A binder to this MoaD/ThiS family protein faces a mixed chemical problem: the site combines exposed hydrophobic strands, charged helices and a glycine-rich tail that offers mostly backbone.

Target sequence: MRVSLRFIPGSAAKLLGFSSLEVLDLPDRSSYGSLVKLLDERFKASSGSSGESILDHFMLLIGGEPILKKLDQEIDPREEVKVIMLALGG

Starting antibody Fv: VH: EVQLVESGGGLVQPGGSLRLSCAASGYTFTSYVINWVRQAPGKGLEWVGWINTSNGKPTYAADFKRRFTFSLDTSKSTAYLQMNSLRAEDTAVYYCAKGRGKRLNFAGILDVWGQGTLVTVSS VL: DIQLTQSPSSLSASVGDRVTITCSASQDVYAVLNWYQQKPGKAPKVLIYFMSFLQSGVPSRFSGSGSGTDFTLTISSLQPEDFATYYCQQGLEVPFTFGQGTKVEIK

Folding the sequences together gives this model.
Amino acid sequence: MRVSLRFIPGSAAKLLGFSSLEVLDLPDRSSYGSLVKLLDERFKASSGSSGESILDHFMLLIGGEPILKKLDQEIDPREEVKVIMLALGG
Amino acid sequence: EVQLVESGGGLVQPGGSLRLSCAASGYTFTSYVINWVRQAPGKGLEWVGWINTSNGKPTYAADFKRRFTFSLDTSKSTAYLQMNSLRAEDTAVYYCAKGRGKRLNFAGILDVWGQGTLVTVSS
Amino acid sequence: DIQLTQSPSSLSASVGDRVTITCSASQDVYAVLNWYQQKPGKAPKVLIYFMSFLQSGVPSRFSGSGSGTDFTLTISSLQPEDFATYYCQQGLEVPFTFGQGTKVEIK
């Protein structure tokens, strides 16, 4: 199955080695928890951090809802996952 | 128990200066940002800025960046707000507040607040 | 800067009523919207962060929802200790901004 990620701002995608609109292939019927696990592995590899989750650094939205409330749900490939890094200045 | 305590408020004349303190306890001070928020009497909340306690880097709302300076004494787990060239419209209760998470992404969730300290700018 | 407009500015309600407060943002804040309660003479206290997450120790009668630019704080059954002023606040970008506040009074 294919899952679309949109990074906001687009430049935040570089923290994972992704483009600002990235399409990932996952096993069919994967959960949002599986997506988070994949992103955690990519984040660890890019940053060298251990014990941290992508969800400590980004807000992930599906249909306007935080992914944290949907981790056990099957991914809907028609829904874009927004990956939002906060614009905090400095 | 996580606590923040502001002090240093008082009466000051227009054009004067005042330094506020925010003493933190019950958590690792350098792990969480400190926000400053003010509230004029009978009015709403206004973000003044925040300071990254791990490196001392401040961020100010535009209206304050020329007159207000944030600083730290990490050995005392204390943040400071130096206010200069004070005006009547700076009269407010000043709060410090801790950011919820260790990362800057959570800096804007103000999960623990001090009791506030009143600054009155009047002749 | 992101402007937040709360509605209503004040309301009166009875104990047990369902209370709804709205917050409208001048642009999409991507669910990075927090709610605070402030009682007279006291510091604000966070109730809800990231639109819908309940802060630890906050009663479950408080909930948050919304989408895009429009957000709602709901108190499902108003209690005497809930009369206060409520503020929304966006944490998406500096400067962080607050709504004007909504004062909830008991009839």

Binder residues are marked HC (heavy chain) or LC (light chain), and all others belong to the target. Numbering runs sequentially along each chain. Every structure and effect here is computed, with nothing measured in a lab. Each design is compared with the parent sequence, meaning the best so far.

Problem: What does LC Y30M do in CDR-L1?

Solution: The predicted effect is strongly negative. LC Y30 rests against I8, L61, K82 and I84, whereas the methionine design has no reliable pose. A flexible chain may be a poor substitute for a flat ring on this largely hydrophobic patch.

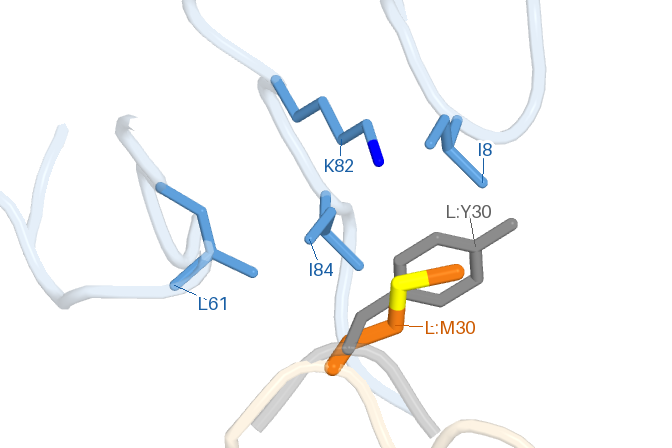
LC Y30M near I8, L61, K82 and I84, with the old side chain gray, the new one orange and target residues blue. Throughout, dashed lines are the polar contacts of just the one model drawn; some don't hold up in repeat predictions, and the text doesn't count them.

Problem: How does LC Y30D fare at the same position?

Solution: It is predicted to bind far worse, and the complex is again uncertain. Aspartate could in principle pair with K82, but it probably covers too little of I8, L61 and I84 and puts charge against them.

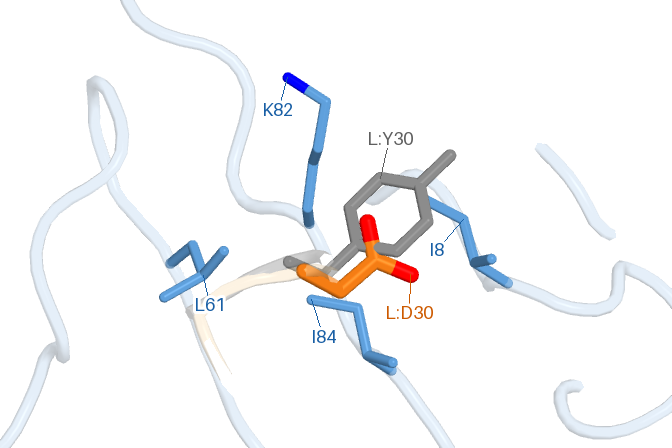
LC Y30D, laid onto the parent's pose, near I8, L61, K82 and I84.

Problem: What follows from HC L104Q in CDR-H3?

Solution: The edit is predicted to be neutral. The leucine has no consistent partner, and the glutamine only grazes L88. HC R103 loses its salt bridge to E52 and HC N105 its packing against H57, which suggests that neither contact is essential.

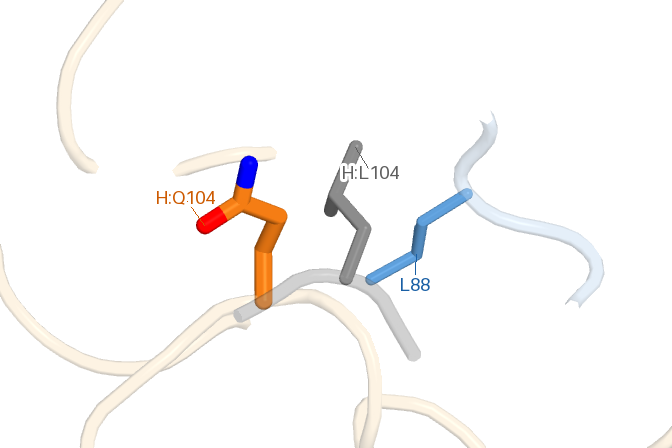
HC L104Q near L88, with the old binder laid onto the new pose.

Problem: What happens when HC A107G removes a methyl group from CDR-H3?

Solution: It is predicted to improve binding and joins the parent sequence. The alanine makes no lasting contact and the glycine merely brushes L86, but HC W50 now meets L88 and G89, and LC F50 reaches L68. The same HC R103 salt bridge and HC N105 packing disappear. Glycine may let the loop settle so that other residues fit more closely.

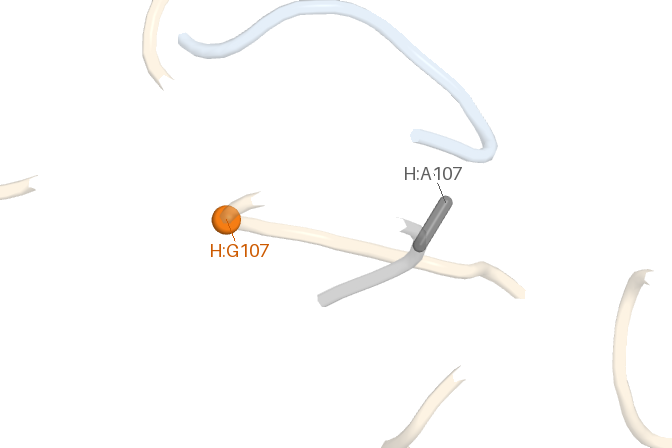
HC A107G, with the old binder laid onto the new pose and no target residue near enough to draw.

Problem: What is the effect of LC F53L in CDR-L2?

Solution: The design ranks about level with the parent sequence. Leucine keeps the ring's contacts with L68 and K69 but gives up P66, so aromaticity seems unnecessary here. The E52 salt bridge returns, HC L104 meets L88 and HC F106 meets L55, all without a net gain.

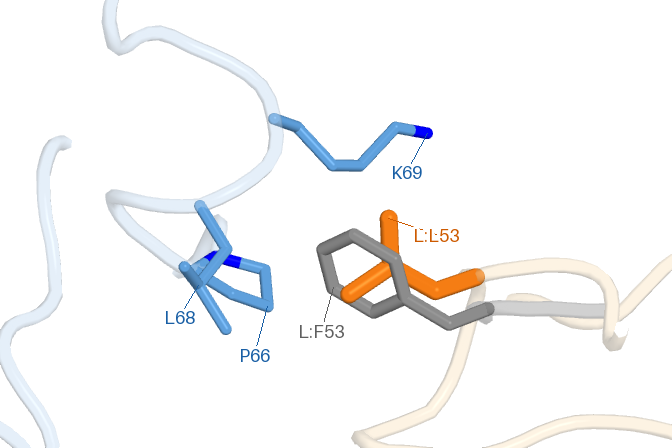
LC F53L beside P66, L68 and K69.

Problem: How does CDR-L3 respond to LC F96G?

Solution: The predicted effect is neutral. A faint contact with A87 becomes a faint one with L88. HC W47 takes over from HC W50 against L88, HC G108 forms a backbone hydrogen bond with L88, and LC F50 leaves L68. These gains and losses may offset each other.

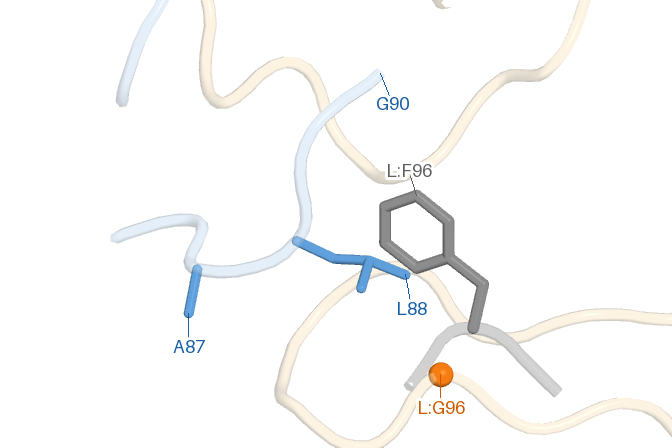
LC F96G near A87, L88 and G90.

Problem: What does HC V33Q change in CDR-H1?

Solution: Predicted binding stays about the same. Valine lies against G89, while glutamine finds no regular partner, so this small contact appears dispensable.

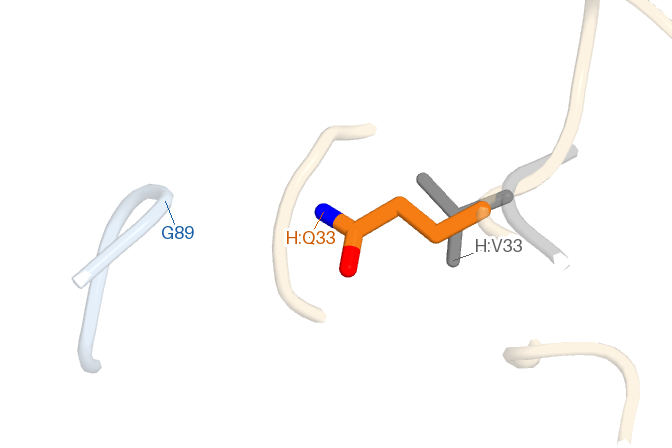
HC V33Q near G89.

Problem: What comes of LC V32P in CDR-L1?

Solution: The edit is predicted to be strongly deleterious, leaving no dependable pose. Valine sits against the hydrophobic M59 and L86. Proline is also nonpolar, but it restricts the backbone and lacks an amide hydrogen, so it may distort the loop that also carries LC Y30.

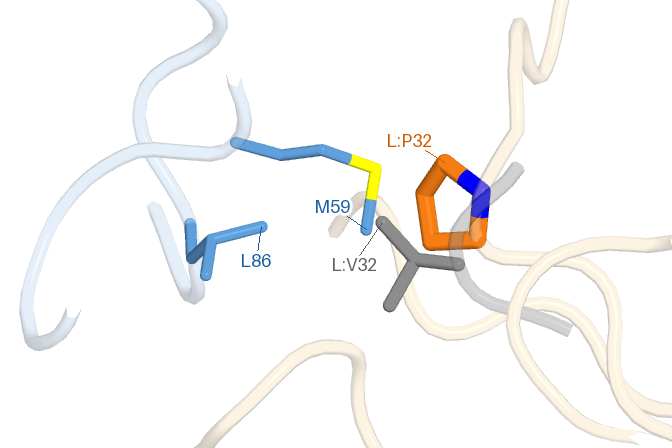
LC V32P beside M59 and L86.

Problem: How does LC Y30T compare with the parent sequence?

Solution: It ranks far lower. The tyrosine covers I8, L61 and I84, and with threonine the binder cannot be placed with confidence. Threonine retains a hydroxyl, so, as with methionine and aspartate, the missing ring is the likely cause.

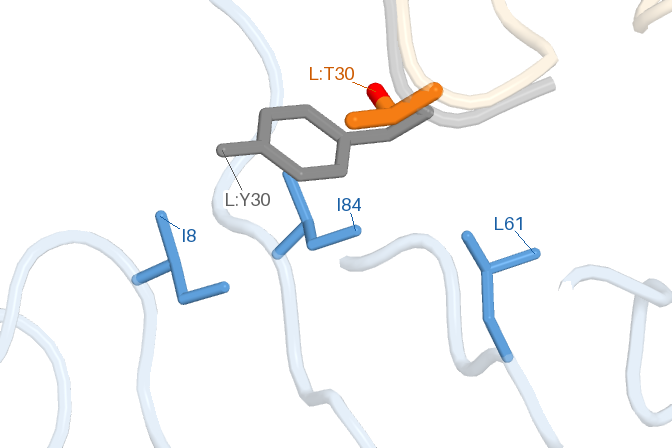
LC Y30T near I8, L61 and I84.

Problem: What does HC K102Y do in CDR-H3?

Solution: The design is predicted to bind about equally well. Lysine has no stable contact, and tyrosine only skims E52. HC L104 gains D56 and H57 and LC F96 gains A87, while LC F50 loses L68 and LC S52 loses its hydrogen bond to K69.

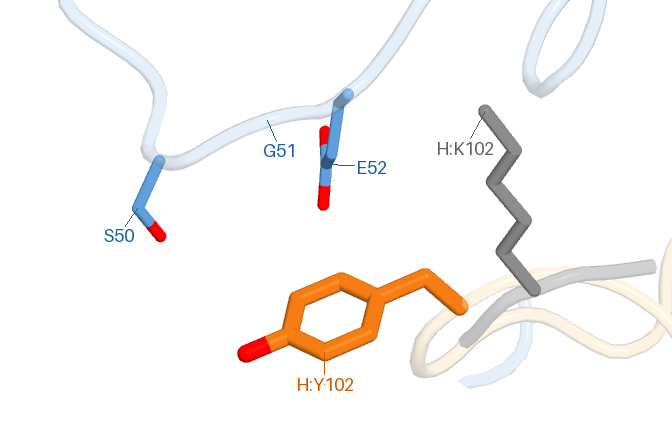
HC K102Y near S50, G51 and E52.

Problem: What happens when HC L104D brings a negative charge into CDR-H3?

Solution: The edit is predicted to be neutral. Leucine lightly brushes D56 and G89, whereas aspartate lies against A87. HC F106 picks up L55, but HC W50 loses L88 and LC F50 loses L68. With leucine, glutamine and aspartate all tolerated, the position seems undemanding.

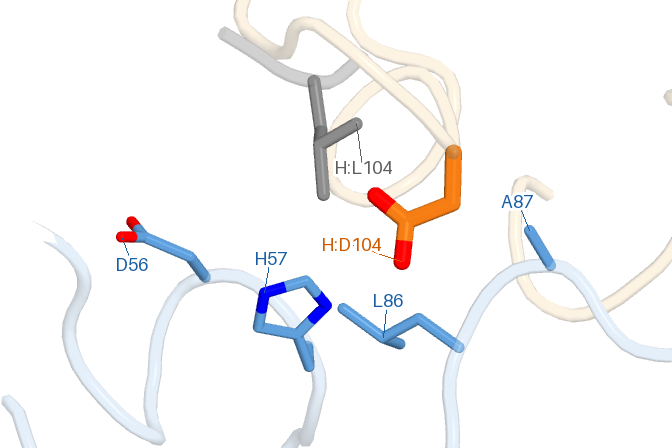
HC L104D near D56, H57, L86 and A87, with the old binder laid onto the new pose.

Problem: What is the combined effect of HC V33N/W50H?

Solution: The ranking hardly moves. HC V33 contacts G89 and HC W50 contacts L88 and G89, while neither polar replacement keeps a steady hold. The contacts do not explain this tolerance, though they hint that this part of the tail contributes modestly.

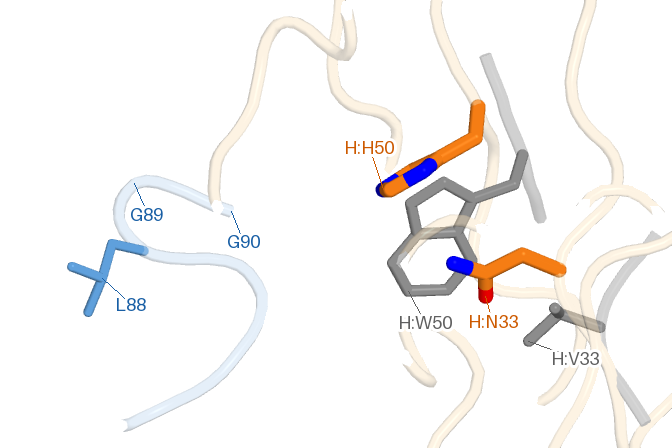
HC V33N/W50H near L88, G89 and G90.

Problem: How does the pair HC F106P/LC F53I fare?

Solution: It is predicted to bind better, and both edits enter the parent sequence. Proline keeps the contact with D56, and isoleucine keeps L68 and K69 but not P66. LC F96 gains A87, and the hydrogen bond from LC S52 to K69 goes. Proline may steady CDR-H3, but neither edit is tested alone, so neither can take the credit.

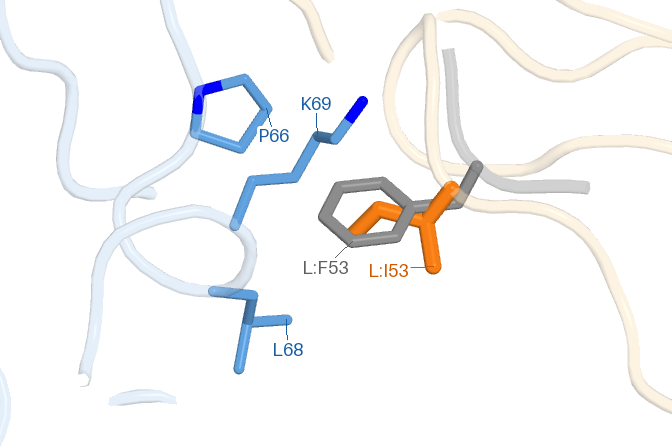
LC F53I beside P66, L68 and K69.

Problem: What follows from HC P106Y/LC M51N?

Solution: The pair is predicted to impair binding. Tyrosine lies against L55 where proline meets D56, and asparagine loses the methionine's light contacts with G64, E65 and P66. LC S52 regains its hydrogen bond to K69, which does not make up the difference. Either edit, or both, could be responsible.

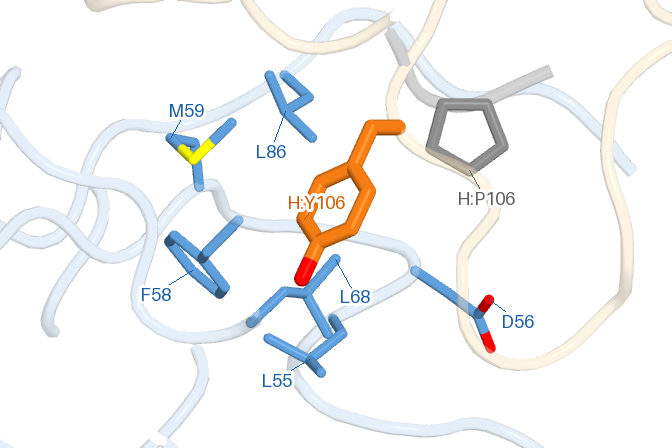
HC P106Y near L55, D56, F58, M59, L68 and L86.

Problem: What does LC G91H do in CDR-L3?

Solution: The edit is predicted to be beneficial and is carried forward. Histidine, like glycine, only grazes A87. Elsewhere HC V33 gains G89, HC W50 gains A87, and HC R103 hydrogen bonds to the G51 backbone, while HC P106 leaves D56 and LC Y30 leaves L61. The benefit is probably indirect, with the added bulk perhaps repositioning neighbouring loops.

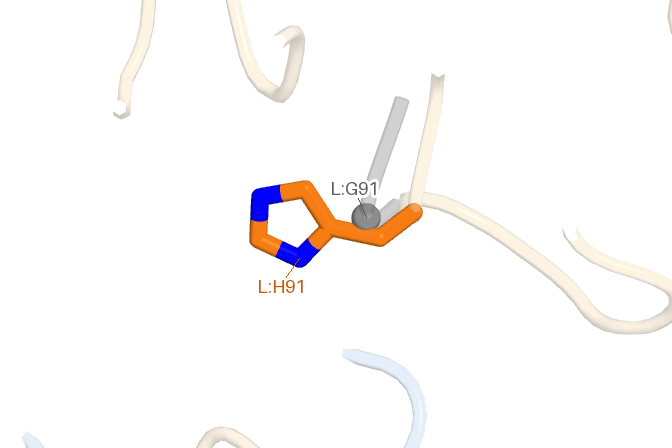
LC G91H, with no target residue near enough to draw.

Problem: How does HC R103G/LC Y30F compare with the parent sequence?

Solution: It ranks lower. Phenylalanine preserves the contacts with I8 and I84. Glycine gives up the arginine's hydrogen bond to G51 and its packing against G51 and E52, and just brushes D56. HC V33 also loses G89, HC L104 loses G90 and HC N105 loses D56. This pattern points toward the arginine's removal, but the edits are not separated.

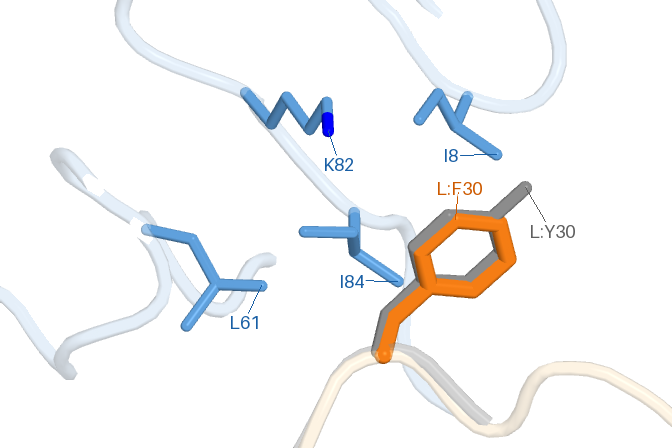
LC Y30F near I8, L61, K82 and I84.

The best design overall carries HC F106P/A107G and LC F53I/G91H. It ranks far higher than the start, with a confidently predicted interface.

Final sequence: VH: EVQLVESGGGLVQPGGSLRLSCAASGYTFTSYVINWVRQAPGKGLEWVGWINTSNGKPTYAADFKRRFTFSLDTSKSTAYLQMNSLRAEDTAVYYCAKGRGKRLNPGGILDVWGQGTLVTVSS VL: DIQLTQSPSSLSASVGDRVTITCSASQDVYAVLNWYQQKPGKAPKVLIYFMSILQSGVPSRFSGSGSGTDFTLTISSLQPEDFATYYCQQHLEVPFTFGQGTKVEIK

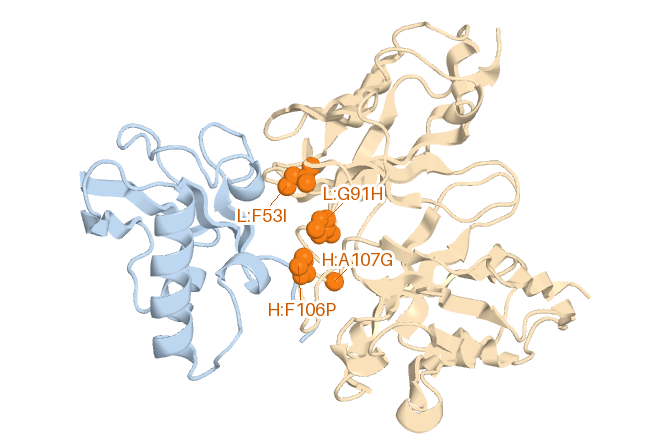
The whole final complex, with the target pale blue, the binder pale orange and side chains that differ from the start as orange spheres.

The predictions favor hydrophobic cover of the target's strands by the light chain. That means tyrosine at LC 30 against I8 and I84, LC A31 against L61, valine at LC 32 against M59 and L86, and LC F50 across M59, L68 and L86. At LC 53, beside P66, L68 and K69, an aliphatic side chain suffices.

The heavy chain supplies polar contacts to the target's backbone: HC N52 bonds to G89, HC N105 to G89 and G90, and HC R103 to G51. The predictions also favor glycine at HC 107, histidine at LC 91, and proline at HC 106 together with isoleucine at LC 53, apparently through overall fit more than through new contacts of their own. HC 33, 50, 102 and 104 and LC 96 tolerate the replacements tried.

The clearest things to avoid are methionine, aspartate or threonine at LC 30 and proline at LC 32. The pairs HC P106Y/LC M51N and HC R103G/LC Y30F are also disfavored.